The starting design is a 116-residue nanobody (VHH) that lies against a set of β-strands in its target, a transporter from the Pseudomonas syringae group, or possibly one domain of it. Nothing here is measured: the structures and all effects on binding are computed predictions.

Target sequence: MKWYPILGVFTLAIMVGANAADKVEVSNLTVTDTASGKIHYIQGTAHNVSGAPLGFVALTFKLYDSEDNVVGNALAVGQGIGTNENYKFSTGTTLEFSRVELSSIETQ

Starting nanobody: QLQLVESGGGLVQAGGSLRLSCTASGSTYAMGWFRQGPGKEREFVAYIFWKGGSTYYADSVKGRFTISRDNAKNTLYLQMNSLKSEDTAVYYCAAILSGKIPQQVWGKGTRVTVSS

A model of the two together, with the target as the first chain:
Amino acid sequence: MKWYPILGVFTLAIMVGANAADKVEVSNLTVTDTASGKIHYIQGTAHNVSGAPLGFVALTFKLYDSEDNVVGNALAVGQGIGTNENYKFSTGTTLEFSRVELSSIETQ
Amino acid sequence: QLQLVESGGGLVQAGGSLRLSCTASGSTYAMGWFRQGPGKEREFVAYIFWKGGSTYYADSVKGRFTISRDNAKNTLYLQMNSLKSEDTAVYYCAAILSGKIPQQVWGKGTRVTVSS
Repeated sequence: MKWYPILGVFTLAIMVGANAADKVEVSNLTVTDTASGKIHYIQGTAHNVSGAPLGFVALTFKLYDSEDNVVGNALAVGQGIGTNENYKFSTGTTLEFSRVELSSIETQ
Repeated sequence: QLQLVESGGGLVQAGGSLRLSCTASGSTYAMGWFRQGPGKEREFVAYIFWKGGSTYYADSVKGRFTISRDNAKNTLYLQMNSLKSEDTAVYYCAAILSGKIPQQVWGKGTRVTVSS
């Protein structure tokens, strides 16, 4: 059986460290462009599942080109996310990429 | 277009100190430091917000590193004391641009090598 990449099909697999996964769940990860196509927004929802307020959340993303080379990183930060609250994040980059992957979550 | 220029990296003995600087060419909302050690993923070090001055640190650097800023110079600092070999990394400055929708920018990095 041959393995082929399937264009236009995204499977979000969030592989995060155990402590980060215990505190924040990220969902609905999408990319939206400006009308000019010059800025790419990485958007999603970070849900506080830690059982306590979080004063600080940092989400780091790896950006890949079509050959799966890392071409950069992106960062979304939030403050003051109450217990069981959602932080709807949107972070913009001018880097060109084919795929984005959540690489780490820092909470305090 | 905002640019971030890091400086202050170098070779230092374990137990020593080093101060990193990051100068922004324009207005920022918040800034911080991340680092990437050999064969590792980029990890959070410290972050500071301009309004209110709130600071946050990774557990591995609390008590040893201090993040600060000089608004007049548009410059972010990281004072690193009691350095360990595990602190060896390329240190990256990151900033959030002021604007209606936040946009982030990274510097090119400055290398820190801690010898034992």

Numbering is sequential along each chain and follows no antibody scheme. The binder's Phe44, Tyr47, Phe49 and Tyr56 gather around target Phe56, while its Phe34 and Ile96 meet target Leu75 and Val77, respectively. Binder residues 101 to 106 run past target Tyr41, Gly92 and Asn73, with the backbones of binder Pro102 and Gln104 hydrogen-bonded to that of target Gly92. Binder Glu41 forms a salt bridge with target Lys62. Each step mutates the best design so far, called the template.

In the first step, p.Phe49Tyr with p.Tyr56Ser is expected to weaken binding greatly. In the template, binder Phe49 rests on target Phe56, Val77 and Gln79, and binder Tyr56 covers target Gly55, Phe56 and Gln108 while hydrogen-bonding to Gln79. The variant cannot be placed reliably, so either the added hydroxyl at 49 or the missing ring at 56 could be responsible.

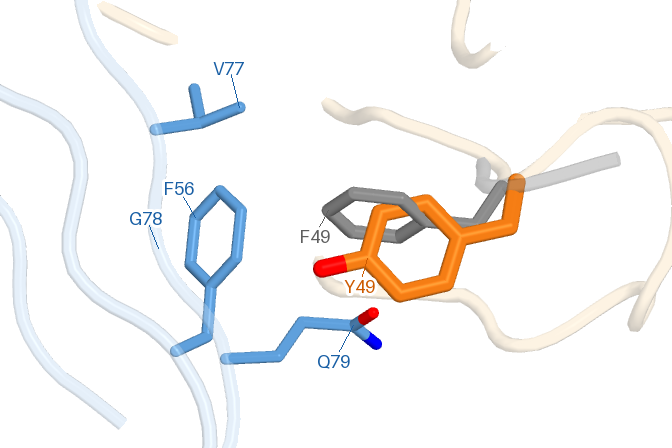
The p.Phe49Tyr mutation laid onto the template's pose, with the old side chain gray, the new one orange, and target Phe56, Val77, Gly78 and Gln79 blue. Here and below, any dashes link polar atoms that lie close in one sampled model; the text goes by what most predictions agree on, which may be fewer bonds.

Together, p.Tyr47Arg and p.Ile101Leu are predicted to make the binder stick far less tightly. Binder Tyr47 ordinarily lies on target Phe56, Leu75 and Val77, and binder Ile101 on target Tyr41. No dependable pose emerges. A charged arginine may suit the nonpolar patch poorly, although the differently branched leucine could also contribute.

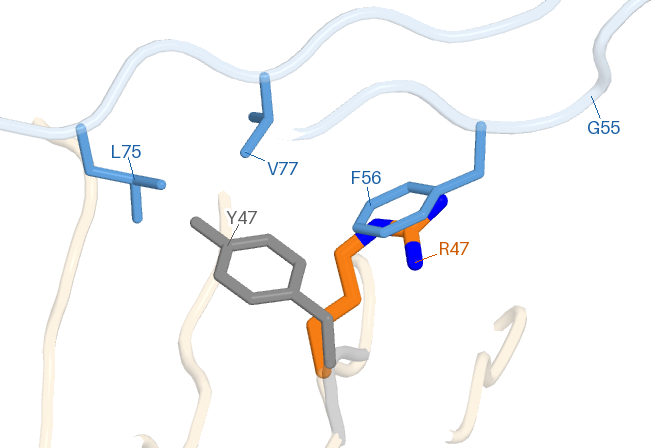
The p.Tyr47Arg mutation overlaid on the template's pose, beside target Gly55, Phe56, Leu75 and Val77.

With p.Tyr47Val and p.Phe49Asn applied, predicted binding is sharply reduced. Both mutations remove rings from target Phe56 and Val77, and asparagine offers a polar amide in exchange. The variant's placement is uncertain, but it plausibly leaves too little nonpolar surface to cover this patch.

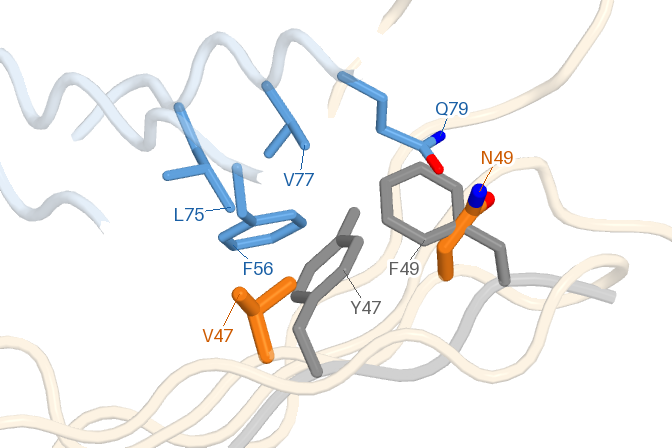
The p.Phe49Asn and p.Tyr47Val mutations with target Phe56, Leu75, Val77 and Gln79.

In the variant with p.Tyr47Arg and p.Tyr56Gly, the modelled interaction is severely weakened. Tyrosines that both touch target Phe56 give way to a charged residue and to one with no side chain. Lost aromatic packing is a reasonable inference, though there is no trustworthy structure to confirm it.

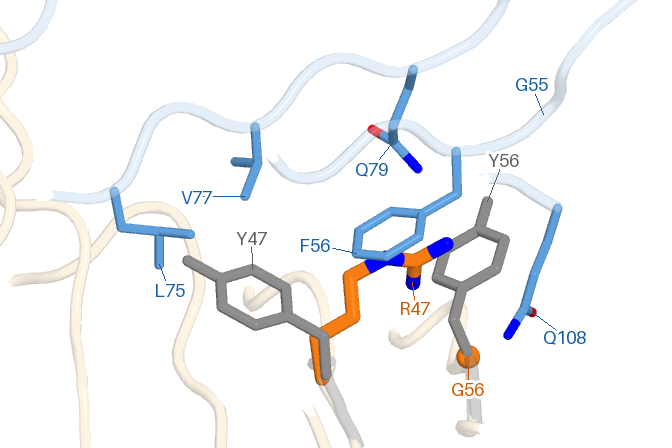
The p.Tyr47Arg and p.Tyr56Gly mutations on the template's pose, with target Gly55, Phe56, Leu75, Val77, Gln79 and Gln108.

The complex bearing p.Phe49Tyr and p.Tyr56His is predicted to be much looser than the template's, and its geometry is unresolved. Histidine keeps a ring at binder position 56, but a smaller, more polar one that may not span target Gly55, Phe56 and Gln108. Its effect cannot be separated from that of the hydroxyl at 49.

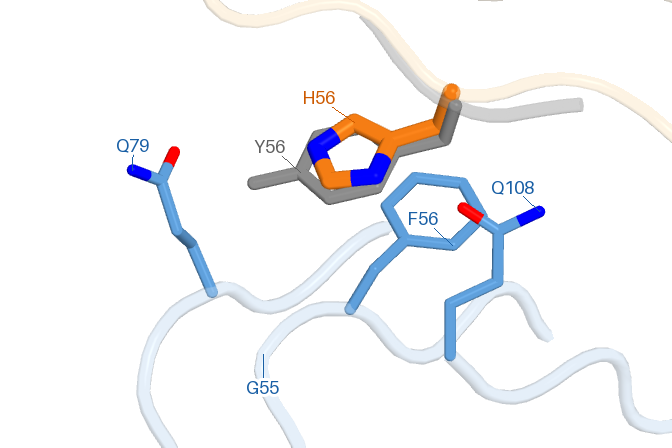
The p.Tyr56His mutation among target Gly55, Phe56, Gln79 and Gln108.

Combining p.Tyr56Gly with p.Ile96Leu is expected to weaken binding markedly. Leucine preserves the nonpolar character of the binder residue touching target Val77, whereas glycine gives up everything the Tyr56 side chain provides. Glycine seems the likelier cause, although the variant has no credible pose to inspect.

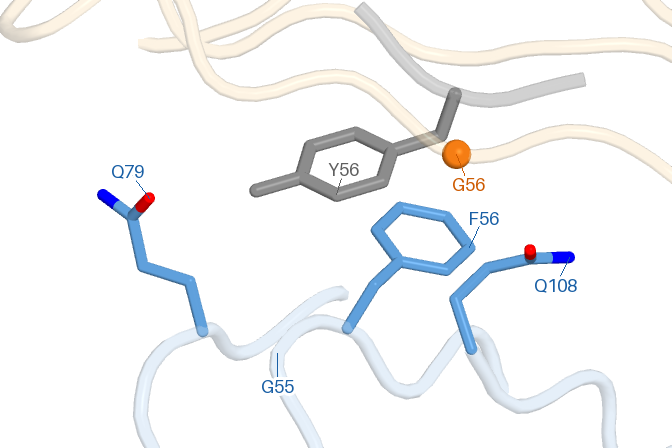
The p.Tyr56Gly mutation with target Gly55, Phe56, Gln79 and Gln108.

The pair p.Ser54Gly and p.Tyr56Glu makes the binder, by prediction, hold far less tightly. Binder Ser54 only grazes target Gln79, so little direct contact is at stake there. Glutamate puts a charge where a broad ring meets target Phe56, which may be why no clear binding mode appears.

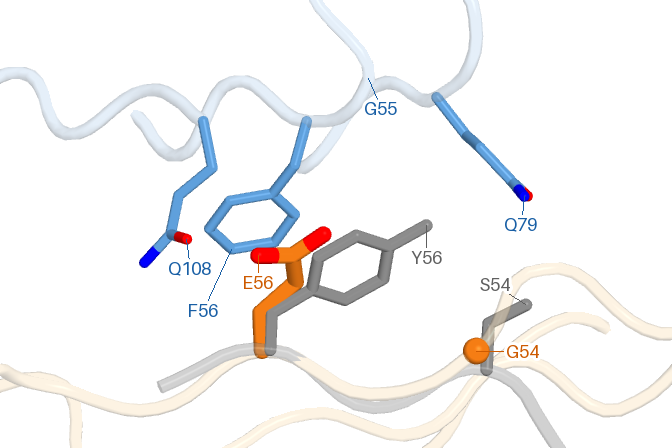
The p.Tyr56Glu and p.Ser54Gly mutations near target Gly55, Phe56, Gln79 and Gln108.

With p.Phe49Leu and p.Ile101Thr in place, computed binding falls steeply. Leucine lacks the flat face that binder Phe49 presents to target Phe56 and Val77, and threonine offers target Tyr41 less nonpolar surface than isoleucine does. Without a reliable pose, either explanation stands. The starting design is still the template.

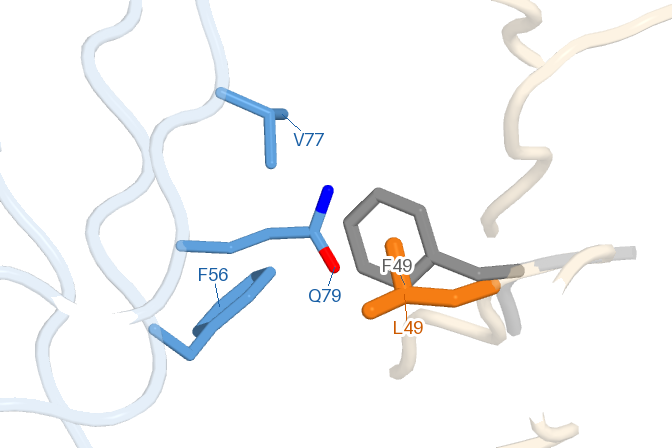
The p.Phe49Leu mutation against target Phe56, Val77 and Gln79.

In the variant carrying p.Tyr47Val, p.Ile101Arg and p.Gln103Thr, the predicted interaction is strengthened. Binder Val47 still touches target Phe56 but no longer reaches Leu75 or Val77, which pick up contacts from binder Ile96 and Tyr29, respectively. Binder Arg101 and Thr103 retain their predecessors' packing on target Tyr41 and Gly92, while binder Tyr56 loses its hydrogen bond to target Gln79. The smaller valine may let neighbouring residues settle closer, and arginine's flat guanidinium group generally pairs well with aromatic rings, but no mutation is isolated. Valine's acceptance here suggests that its earlier setback owes more to p.Phe49Asn. This variant becomes the template.

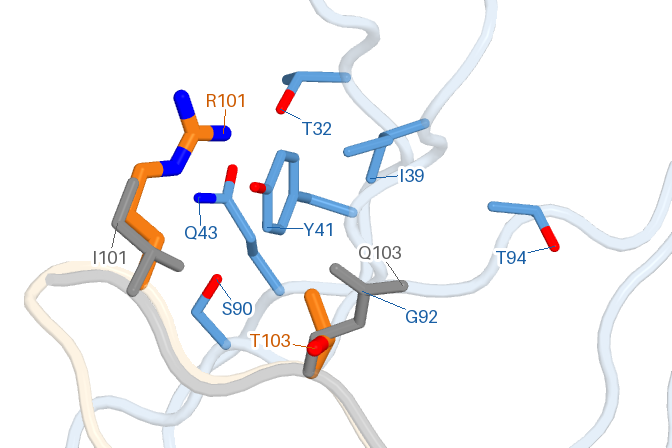
The p.Gln103Thr and p.Ile101Arg mutations with target Thr32, Ile39, Tyr41, Gln43, Ser90, Gly92 and Thr94.

The complex with p.Phe49Tyr and p.Arg101Leu is expected to be far looser than the new template's. It cannot be positioned with confidence. Leucine replaces arginine's long, polar-tipped chain beside target Tyr41, and the hydroxyl at binder position 49 may crowd the target around Val77 and Gln79. Tyr49 thus fares poorly even with binder Tyr56 intact, though again with a partner mutation.

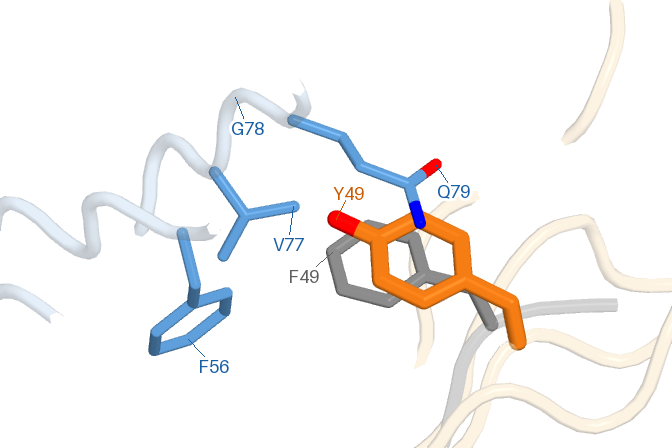
The p.Phe49Tyr mutation beside target Phe56, Val77, Gly78 and Gln79.

Introducing p.Tyr56Asn and p.Gln104Leu is expected to weaken binding substantially. In this template, binder Tyr56 hydrogen-bonds to the backbone of target Gly55, and binder Gln104 lies on target Ala74. Asparagine may be too short to stand in for tyrosine, and leucine removes a polar group, but the variant's own contacts remain uncertain.

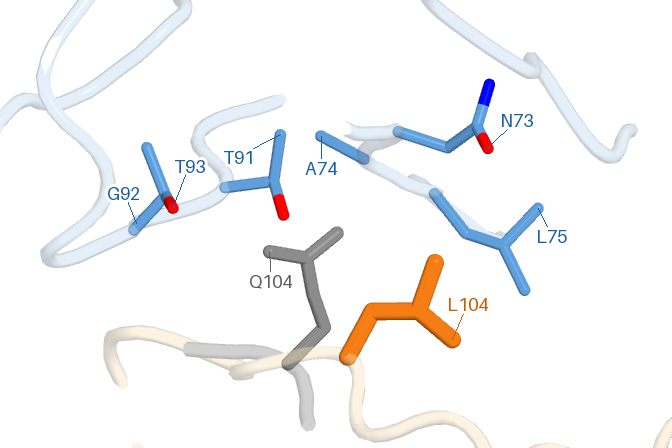
The p.Gln104Leu mutation with target Asn73, Ala74, Leu75, Thr91, Gly92 and Thr93.

Put simply, p.Ser54Asn with p.Gln104Ser is predicted to make the binder stick more tightly. Binder Asn54 hydrogen-bonds to target Gln79, which the shorter serine hardly reaches, and binder Tyr56 regains its own bond to that residue. Binder Ser104 trades packing on target Ala74 for Leu75, keeps the backbone pairing with target Gly92, and adds hydrogen bonds to target Thr91 and the Leu75 backbone. A short hydroxyl side chain appears to fit between these strands. Either mutation may supply the gain, and both enter the template.

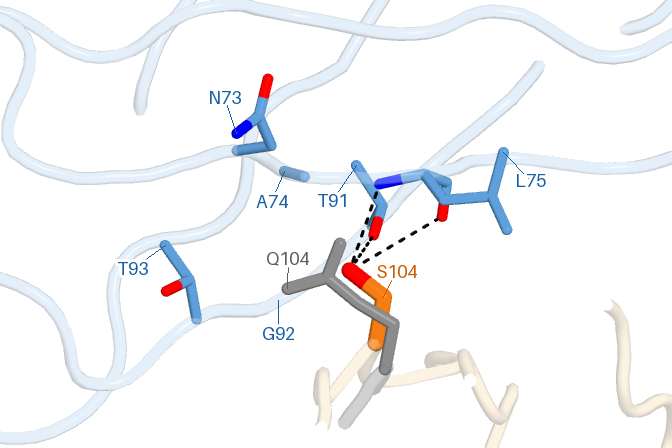
The p.Gln104Ser mutation with target Asn73, Ala74, Leu75, Thr91, Gly92 and Thr93.

With p.Phe49Val and p.Tyr56Met applied, modelled binding is greatly reduced. Binder Val49 falls short of target Val77. Binder Met56 stays on target Phe56 but turns toward Ala58 and residues 106 to 108, forfeiting the hydrogen bonds to target Gly55 and Gln79. The binder's Phe44 and Trp106 also leave target Phe56 and Leu75, respectively. New contacts from binder Phe34, Arg42 and Asn54 apparently cannot make up for the lost rings.

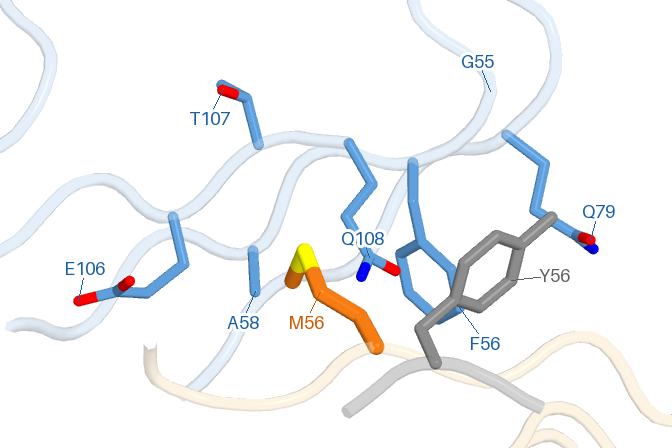
The p.Tyr56Met mutation among target Gly55, Phe56, Ala58, Gln79, Glu106, Thr107 and Gln108.

In the variant with p.Val47Tyr, p.Arg101Glu and p.Thr103Lys, the computed interaction is much weaker. Binder Tyr47 recovers target Leu75 and Val77, but the pose shifts and binder Tyr56 loses its bond to the target's Gly55 backbone. Binder Glu101 still touches target Tyr41 but lacks the hydrogen bond that the template's arginine makes to target Thr32, while binder Lys103 remains on target Gly92. The restored bulk or the altered charges could each disturb the fit.

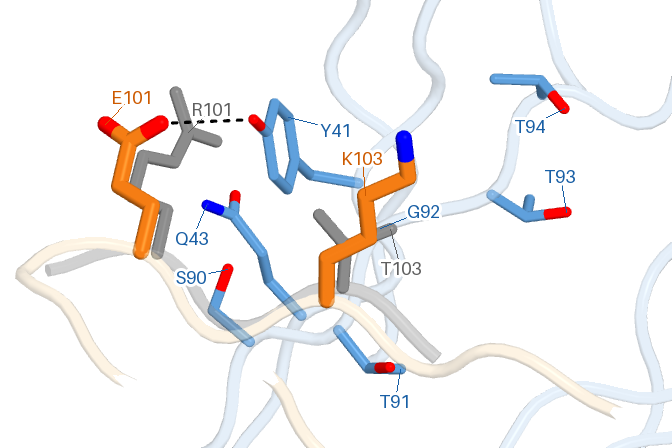
The p.Thr103Lys and p.Arg101Glu mutations with target Tyr41, Gln43 and Ser90 through Thr94.

The complex bearing p.Tyr56Ser, p.Arg101Phe and p.Pro102Ser is predicted to be far looser than the template's. Binder Ser56 touches target Phe56 and Gln108 but bonds to neither Gly55 nor Gln79, suggesting that the hydroxyl needs a ring to carry it into position. Binder Phe101 lies on target Tyr41 and Ser90 without the bond to Thr32, and binder Ser102 preserves the backbone pairing with target Gly92.

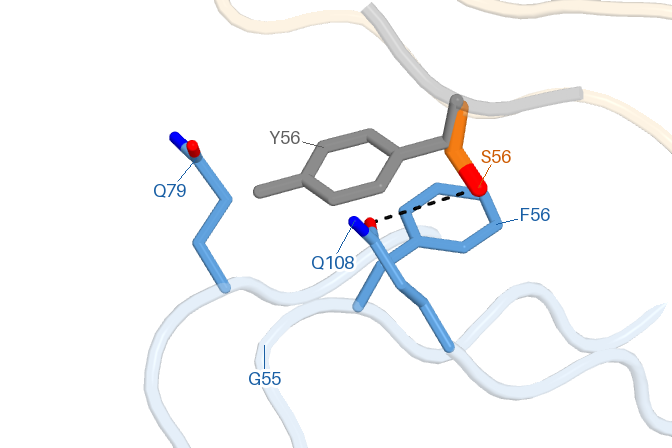
The p.Tyr56Ser mutation near target Gly55, Phe56, Gln79 and Gln108.

The combination of p.Tyr56Leu, p.Ile96Arg and p.Ser104Gly is expected to weaken binding severely. It removes the binder's hydrogen-bonding hydroxyls at 56 and 104 and introduces a charge where binder Ile96 rests on target Leu75. Any of these could be costly, and no convincing pose is available to distinguish them.

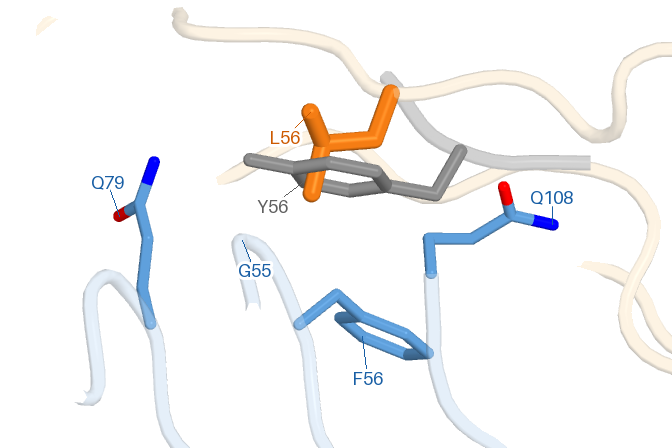
The p.Tyr56Leu mutation with target Gly55, Phe56, Gln79 and Gln108.

Together, p.Gly52Asp and p.Pro102Leu are predicted to make the binder hold more tightly. Binder Gly52 has no lasting contact with the target, whereas Asp52 hydrogen-bonds to target Gln79, whose amide is a natural donor for a carboxylate. Binder Phe49 also gains contact with target Gly78. Binder Leu102 keeps proline's backbone bond to target Gly92, so the contacts do not explain any contribution it makes. Both mutations are carried forward.

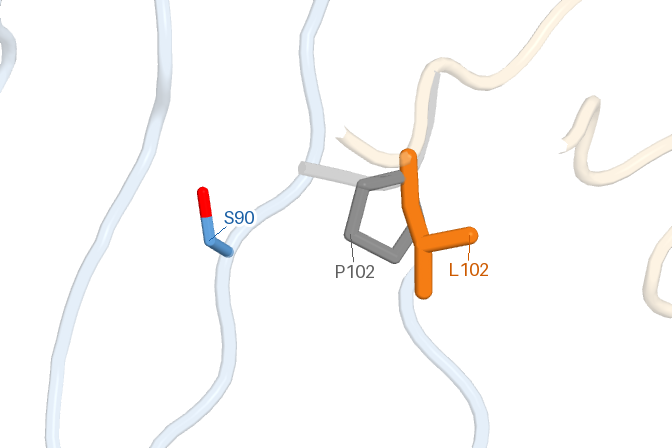
The p.Pro102Leu mutation beside target Ser90.

With p.Tyr29Leu and p.Tyr56Leu applied, predicted binding drops sharply. Binder Leu29 loses tyrosine's contact with target Val77. Binder Leu56, much like methionine, keeps target Phe56 but leans toward residues 106 to 108 and abandons Gly55 and Gln79. The hydrogen bonds from binder Asn54 to target Gln79 and from the binder's Tyr57 backbone to target Gln108 also disappear. Added contacts from binder Phe34 and Arg42 seem insufficient to compensate, and the template stands.

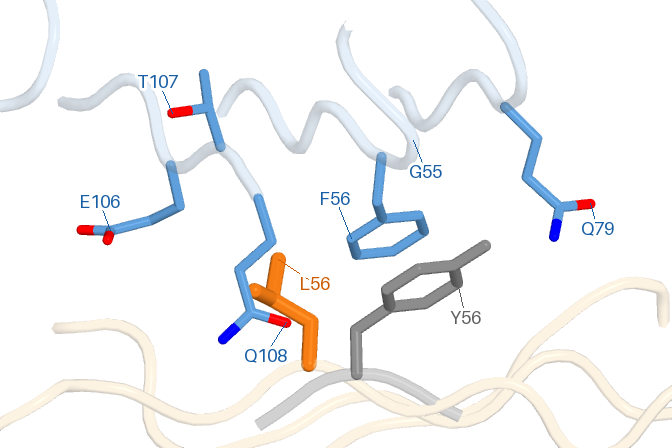
The p.Tyr56Leu mutation among target Gly55, Phe56, Gln79, Glu106, Thr107 and Gln108.

The best design overall carries p.Tyr47Val, p.Gly52Asp, p.Ser54Asn, p.Ile101Arg, p.Pro102Leu, p.Gln103Thr and p.Gln104Ser. It is predicted to bind far better than the starting design, with a confidently modelled interface.

Final nanobody: QLQLVESGGGLVQAGGSLRLSCTASGSTYAMGWFRQGPGKEREFVAVIFWKDGNTYYADSVKGRFTISRDNAKNTLYLQMNSLKSEDTAVYYCAAILSGKRLTSVWGKGTRVTVSS

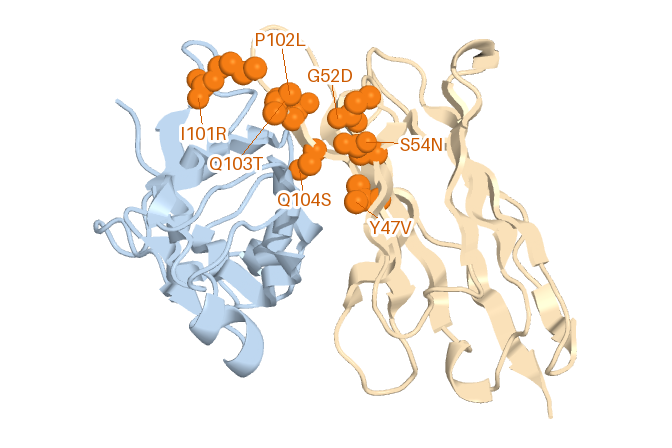
The final complex, with the target pale blue, the binder pale orange and the side chains that differ from the start as orange spheres.

Against this target, the predictions favor aromatic packing around target Phe56 and Val77, bordered by well-placed hydrogen bonds. Binder Phe49 and Tyr56 appear to carry the interface, since every variant replacing either fares far worse, although always alongside another mutation. Nonpolar cover for target Leu75 comes from binder Phe34, Ile96 and Trp106, and a compact valine serves at binder position 47 when Phe49 is present.

Around this core, the favored binder offers short polar side chains, Asp52 and Asn54, to target Gln79, and a small hydroxyl, Ser104, to target Thr91 and the Leu75 backbone. It sets Arg101 against target Tyr41 and Thr103 against target Gly92, while its positions 102 and 104 keep their backbone pairing with that glycine. The predictions argue against shrinking or hydroxylating the binder's ring at 49, replacing its tyrosine at 56, or bringing arginine at 47 or 96 onto the target's nonpolar patch. Because the mutations come in groups, these preferences are best supported in combination.